# Nanobody substitutions against a TNT 1-94 Pol polyprotein

The target, from the Triticinae retrovirus-related Pol polyprotein of transposon TNT 1-94: MALRSKLDDIKKLDSSAITYFNKIKVLADTLTSIGRPLSDEEFASYVIKGLDAEYDNLAEAVHNAKPPLPPHELFSRLLFTEQRIEA

The starting nanobody (VHH): QVQLQESGGGLVQAGGSLRLSCAASGSTSGIAYVGWYRQAPGKEREQVAGIFSNGLLLYADSVKGRFTISRDNDTVYLQMNSLKPEDTAVYYCAAFTRNPASGRRTRIYWGQGTQVTVSS

Here is the predicted structure of the unmutated complex.
């Protein structure tokens, strides 16, 4: 419960995509180590939840992905989207 | 500035192994993430594996259990075992650094690539 509560509170705001994703992945890996792994869908949901409105197109793409995006693909898309927004 | 030099590519038969190296030089203290990417003819460049500065790892599902990424100082390695013809591609390393002026922007430095060819 505490780990999932921490996940709900993480927001990207002015941090880099690398820093943001790393914070979430640390907690996700901790959940795995205690026998409570996140599904790809759950992991993606936490990543999207902490993004602001500039990322709405990414959030929609992630929501519609079938099957859910695995973490490495989600990270690539987050990095790419950040580059486009800040350009 | 960061410069990256890939090495270790070559021709290998299916089932074989190769070890790629990505040596970083220049202003390396700001590197937050190093990724290995590959691009096969006619396909988009895709991420294969990556390592964060705190040691966390990412792998594409297609290479999990066969490829291992590791780091020793400023050199990142990709050990590729049980190679398949579909692993044939040019492999690139990329270093992702923080922009010191903004803290939000990521700067990306690419190596020149190393060819990996897996014959059946």
């Amino acid at each position: 419960m505490a780990l999932r509560s921490k996940l709900d509170d993480i927001k990207k705001l002015d941090s880099s995509a690398i820093t943001y994703f790393n914070k979430i992945k640390v907690l996700a890996d901790t959940l795995t180590s205690i026998g409570r792994p996140l599904s790809d869908e759950e992991f993606a949901s936490y990543v999207i939840k902490g993004l602001d409105a500039e990322y709405d197109n990414l959030a929609e793409a992630v929501h519609n992905a079938k099957p859910p995006l695995p973490p490495h693909e989600l990270f690539s898309r987050l990095l790419f989207t950040e580059q486009r927004i800040e350009a | 500035q960061v410069q990256l030099q890939e090495s270790g590519g070559g021709l290998v038969q299916a089932g074989g192994s190769l070890r790629l190296s990505c040596a970083a030089s220049g202003s390396t203290s700001g590197i937050a993430y190093v990724g290995w990417y590959r691009q096969a003819p006619g396909k988009e460049r895709e991420q294969v594996a990556g390592i964060f500065s705190n040691g966390l790892l990412l792998y594409a599902d297609s290479v999990k259990g066969r490829f291992t990424i590791s780091r020793d100082n400023d050199t990142v390695y990709l050990q590729m075992n049980s190679l398949k013809p579909e692993d044939t591609a040019v492999y690139y390393c990329a270093a992702f650094t923080r922009n010191p002026a903004s803290g939000r922007r990521t700067r990306i430095y690419w190596g020149q690539g190393t060819q990996v060819t897996v014959s059946s």

The site is mostly helical. The nanobody's CDR1 and CDR2 loops meet a face containing target I18, F21, N22, H72 and F75, while CDR3 reaches target D14, E82, Q83 and E86. Numbering runs sequentially along each chain, without an antibody scheme.

All structures are modeled, so every binding outcome is a computed prediction rather than a measurement. Each variant adds its substitutions to the incumbent, the best nanobody so far, and is compared with it.

## CDR2 and the helical face

What happens with F52→I and N54→W, both in CDR2?

Prediction: A large loss, and the variant cannot be placed reliably on the target. Binder F52 had rested against target I18, F21, N22 and F75, while binder N54 hydrogen-bonded to N22. Removing the ring or replacing a small amide with bulky tryptophan could each be responsible.

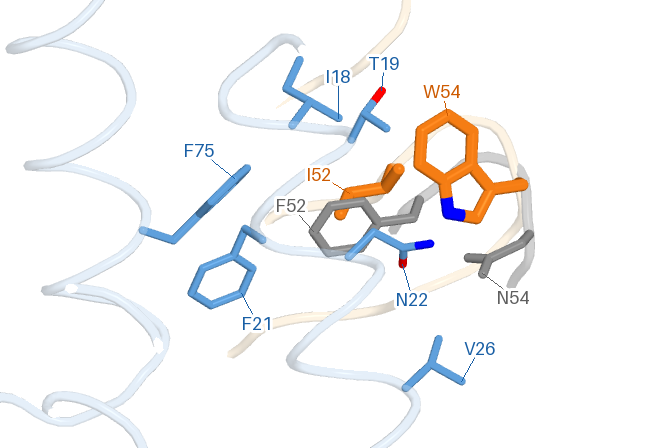
F52→I and N54→W near target I18, F21, N22 and F75, with old side chains gray, new ones orange and target residues blue. In every panel, a dashed line is a polar contact in that particular model; only those that persist from model to model count as bonds in the text.

How do L57→M and L58→P fare further along CDR2?

Prediction: The loss is large, again without a dependable model of the complex. Binder L57 only grazed target K25, but L58 lay against target F21, K25, H72 and F75. Proline plausibly sacrifices that coverage and distorts the backbone.

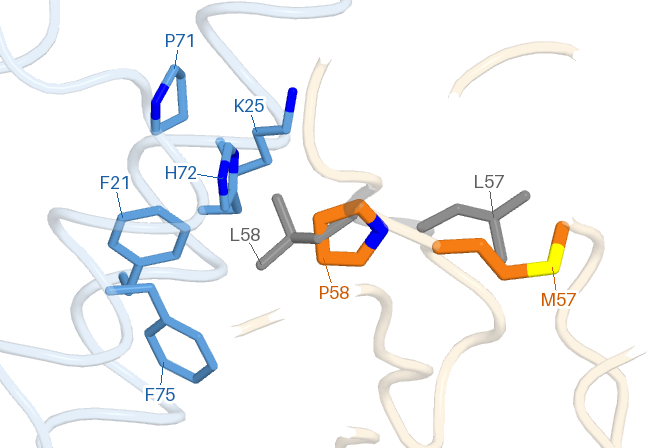
L57→M and L58→P beside target F21, K25, H72 and F75.

What if F52→D is paired with R105→P in CDR3?

Prediction: A large loss follows. Of the ring's partners, aspartate keeps only target I18, and binder N54 loses its bond to target N22. Proline extends its contact from target E86 to E82 and Q83. A charge probably suits the hydrophobic face poorly, though the substitutions are not separated.

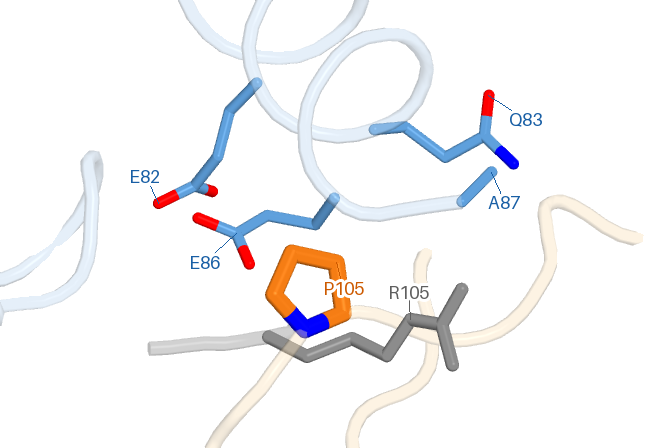
R105→P beside target E82, Q83 and E86.

Where do F52→L and L56→G lead?

Prediction: To a large loss, with no trustworthy binding position. Leucine preserves the hydrophobicity of position 52 but not its flat shape, and glycine removes the side chain that covered target K25 and V26. Both may weaken CDR2's fit.

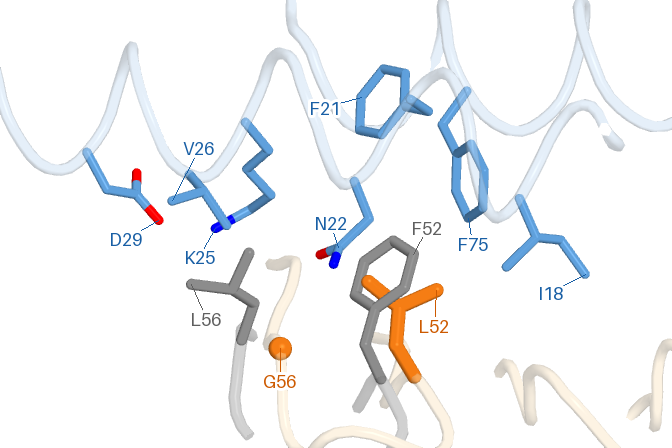
F52→L and L56→G near target I18, F21, K25, V26 and F75.

What comes of F52→R with R105→Y?

Prediction: This variant suffers a large loss and has no reliable docked structure. Arginine would bring charge toward target I18, F21 and F75, while tyrosine removes a positive charge beside target E86. The incumbent remains the starting nanobody.

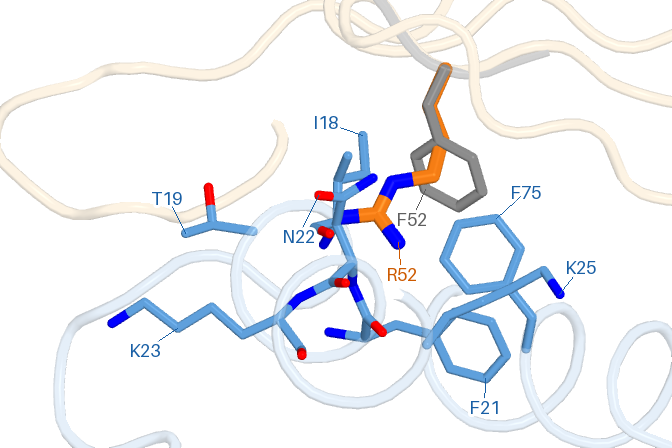
F52→R, laid onto the earlier design's pose, near target I18, F21, N22 and F75.

## CDR3 and its neighboring loops

What do A32→L in CDR1 and S102→N in CDR3 do?

Prediction: They bring a gain, and the variant becomes the incumbent. Leucine touches target I18, as alanine did, with more hydrophobic surface to offer. Asparagine hydrogen-bonds to target E86, where serine had no consistent contact. Binder L58 also reaches target P71. Either substitution could account for the gain.

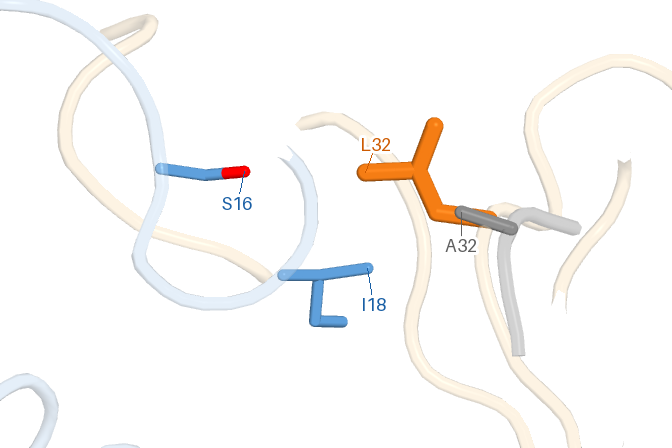
A32→L beside target S16 and I18.

How does the nanobody respond to N54→I and R104→Y?

Prediction: With a large loss. Isoleucine touches target N22 but cannot reproduce the hydrogen bond. Tyrosine stays against target D14 while giving up arginine's salt bridges to target E54 and E86 and the backbone hydrogen bond to target K12. Lost polar pairing is a likely cause at either position.

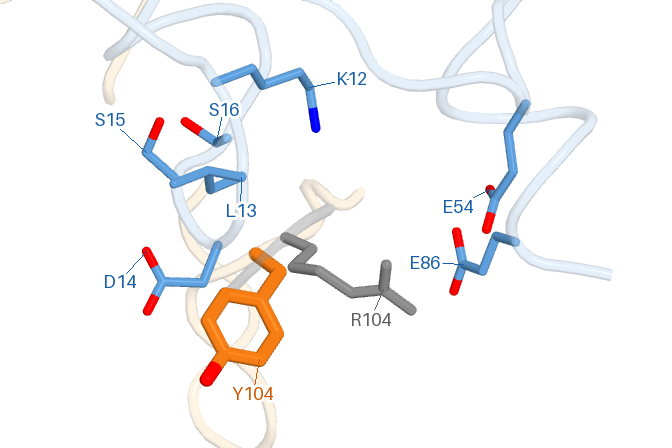
R104→Y among target K12, D14, E54 and E86.

What about L58→H together with R104→N?

Prediction: The pair produces a large loss. Histidine keeps leucine's neighbors, though it is more polar. Asparagine retains target K12 and D14 but loses the salt bridges, and a new bridge from binder R105 to target E54 evidently does not compensate. Position 104 may need arginine's charge and reach.

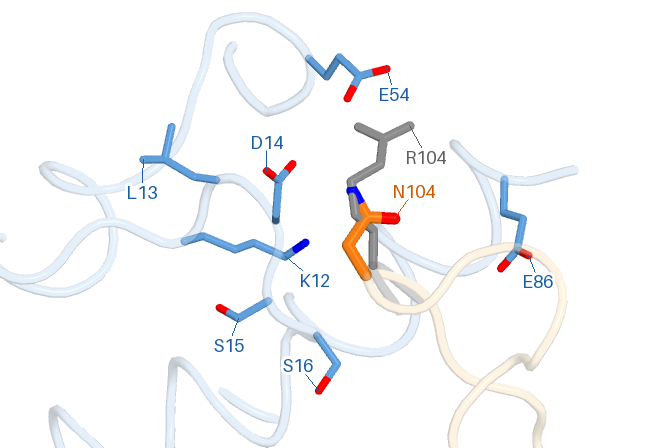
R104→N near target K12, D14, S15, E54 and E86.

## The hydrophobic face and its edges

What is the effect of Y33→N in CDR1 with L58→I?

Prediction: A loss. Asparagine still meets target I18 and F75, but offers them a small polar group in place of an aromatic ring. Isoleucine holds target F21, H72 and F75 while losing K25 and P71. Either change could thin the hydrophobic contact.

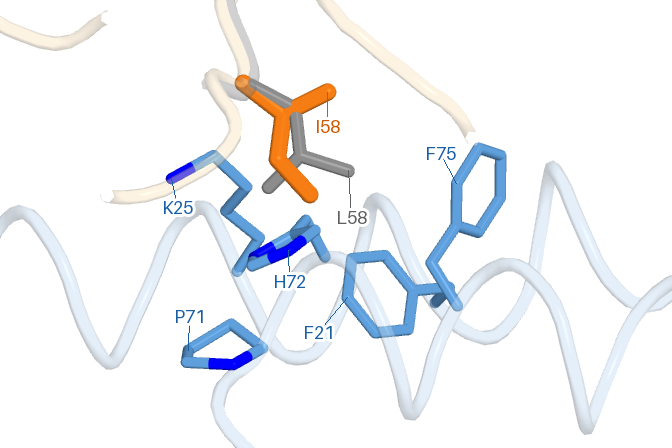
L58→I beside target F21, K25, P71, H72 and F75.

How do L56→Y and R104→Q compare with the incumbent?

Prediction: They show a large loss. Tyrosine trades target K25 for D29 while keeping V26. Glutamine hydrogen-bonds to the backbone of target L13 but cannot form salt bridges. Removal of arginine's charge is a common thread with the other variants at position 104, though never isolated.

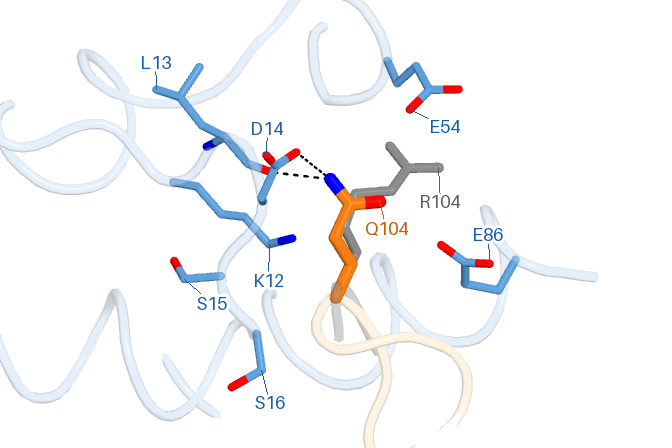
R104→Q near target L13, D14, E54 and E86.

What happens when L58→I accompanies T106→S in CDR3?

Prediction: Essentially no change, so the incumbent stays. Isoleucine loses only target P71. Serine keeps the backbone hydrogen bond to target Q83, dropping the side-chain bond and the contact with target I18. Isoleucine thus seems tolerable, which points to Y33→N as the likelier cost in the earlier pairing.

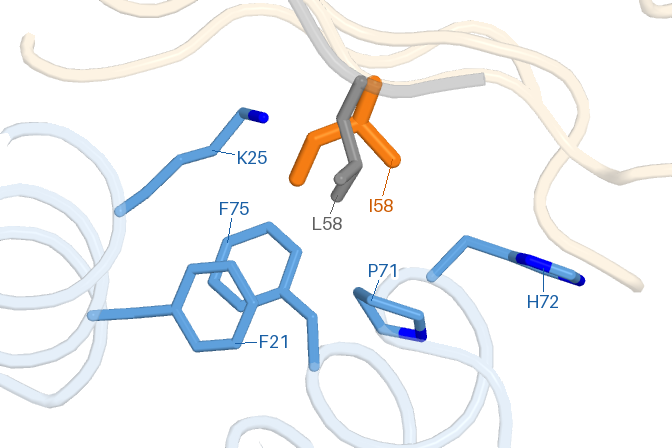
L58→I with target F21, K25, P71, H72 and F75.

## CDR3 from base to tip

What results from F96→Y and G103→K?

Prediction: A gain, and both substitutions are carried forward. Tyrosine keeps the ring's contacts with target I18 and L79. Lysine preserves the bond between its backbone and that of target S16, and adds a salt bridge to target D14. Framework Q47 also hydrogen-bonds to target S76. The credit cannot be divided.

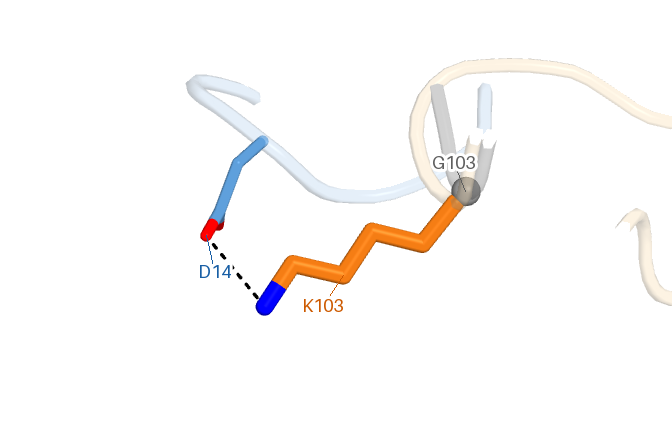
G103→K beside target D14.

How does N54→H fare alongside the reversal Y96→F?

Prediction: The variant shows a loss. Histidine loses the hydrogen bond to target N22 and finds no lasting partner, while binder L56 and L58 slip off target V26 and K25. Phenylalanine retains target I18 and L79. The contacts implicate position 54, although the missing hydroxyl at 96 may matter too.

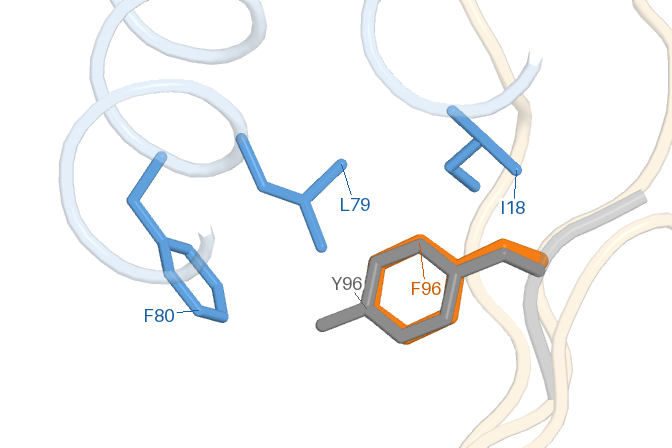
Y96→F near target I18, L79 and F80.

What do the reversal N102→S and I108→P change?

Prediction: The result is about level, and neither is kept. Binder N102 only brushes target E86 in this incumbent, so serine has little to lose. Proline reduces contact with target Q83 to a light touch. Both positions appear peripheral here.

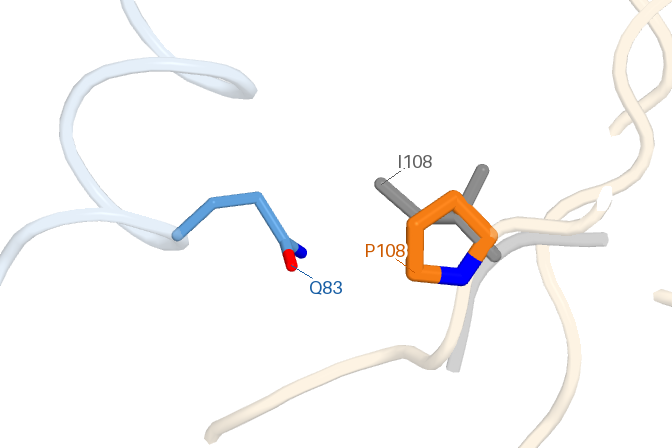
I108→P beside target Q83.

What about K103→Y with R105→H?

Prediction: No appreciable gain or loss, leaving the incumbent in place. Tyrosine drops the salt bridge to target D14 but keeps the backbone bond to target S16. Histidine exchanges a salt bridge with target E86 for a hydrogen bond and touches target E82. Neither salt bridge looks essential.

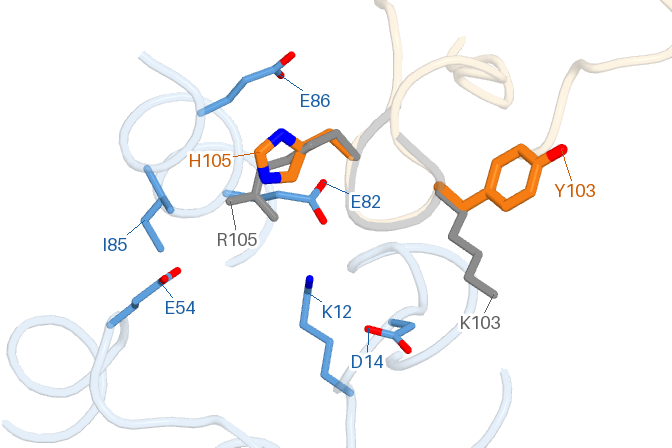
K103→Y and R105→H near target D14, E82 and E86.

And K103→P with R105→K at the same positions?

Prediction: This pair yields a gain and takes over as incumbent. Proline also gives up target D14 while keeping the S16 backbone bond. Lysine touches target E82 and E86 and hydrogen-bonds to the E86 backbone. Binder R104 no longer sits close to the like charge of target K12. Reduced repulsion or a stiffer loop might explain the gain.

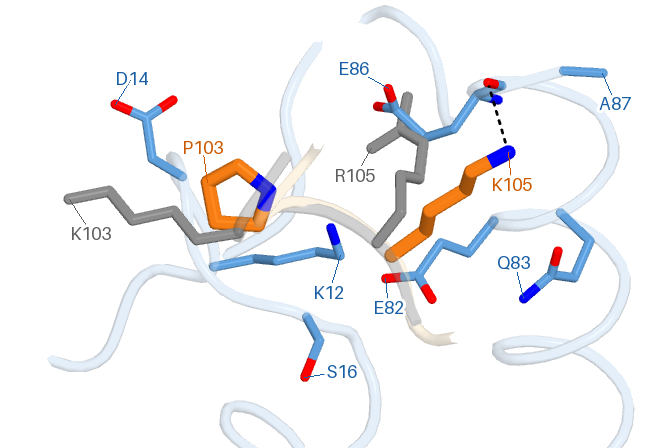
K103→P and R105→K near target D14, S16, E82 and E86.

## CDR2 around target N22

What follows from N54→V and T106→S?

Prediction: A large loss. Valine merely skims target N22, and binder L56, L57 and L58 lose contacts with target V26, K25 and P71, respectively. Serine keeps the backbone bond to target Q83 and adds a bond to target E82. Since T106→S appeared in a level variant earlier, valine is the likelier cause.

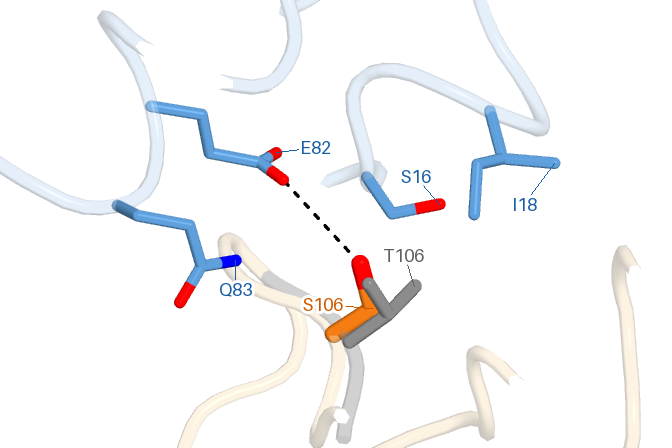
T106→S near target I18, E82 and Q83.

How do F52→L and Y59→M turn out in CDR2?

Prediction: They give a loss. Leucine retains target N22 but leaves I18, F21 and F75. Position 59, previously in faint contact with target H72, now hydrogen-bonds to it through the backbone. The missing aromatic coverage probably outweighs that addition.

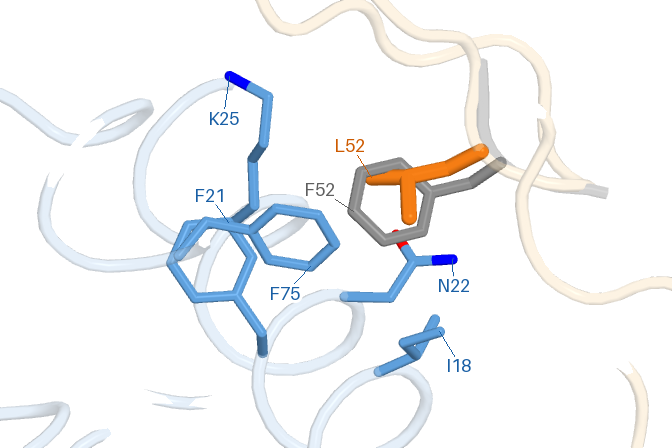
F52→L beside target I18, F21, N22 and F75.

## The complete interface

The best design overall is the variant that introduced K103→P and R105→K. Relative to the start it carries A32→L, F96→Y, S102→N, G103→P and R105→K, with a large predicted gain and a confidently modeled interface.

Its sequence: QVQLQESGGGLVQAGGSLRLSCAASGSTSGILYVGWYRQAPGKEREQVAGIFSNGLLLYADSVKGRFTISRDNDTVYLQMNSLKPEDTAVYYCAAYTRNPANPRKTRIYWGQGTQVTVSS

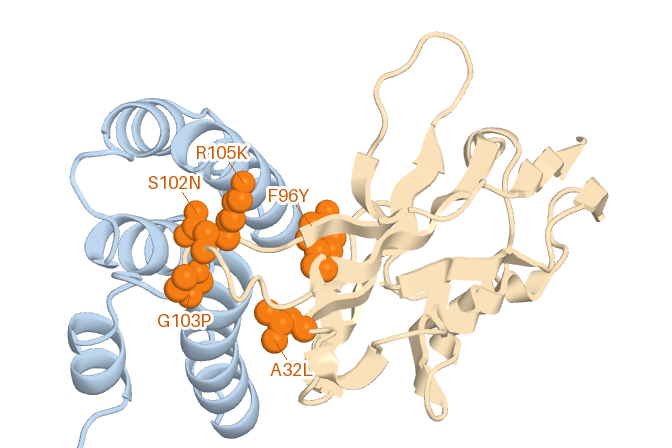
The final complex, with the target pale blue, the binder pale orange and side chains that differ from the start as orange spheres.

## What this target wants

The predictions favor hydrophobic coverage of target I18, F21, F75 and L79, supplied by aromatic rings at binder positions 33, 52 and 96 and leucine, or possibly isoleucine, at 58. Binder L56 extends that surface over target K25 and V26. They also favor N54, a small amide that hydrogen-bonds to target N22, and R104, whose long, positive side chain reaches the acidic patch around target E86.

Elsewhere in CDR3, backbone bonds from binder 103 to target S16 and from 106 to target Q83 persist across different side chains. Proline at 103 with lysine at 105 is the preferred pairing, while 102 and 108 seem permissive.

The predictions argue against smaller or charged residues at 52, bulky or nonpolar replacements at 54, neutral residues at 104, and proline at 58. Every variant that altered F52, N54 or R104 shows a predicted loss, though each also carries a second substitution.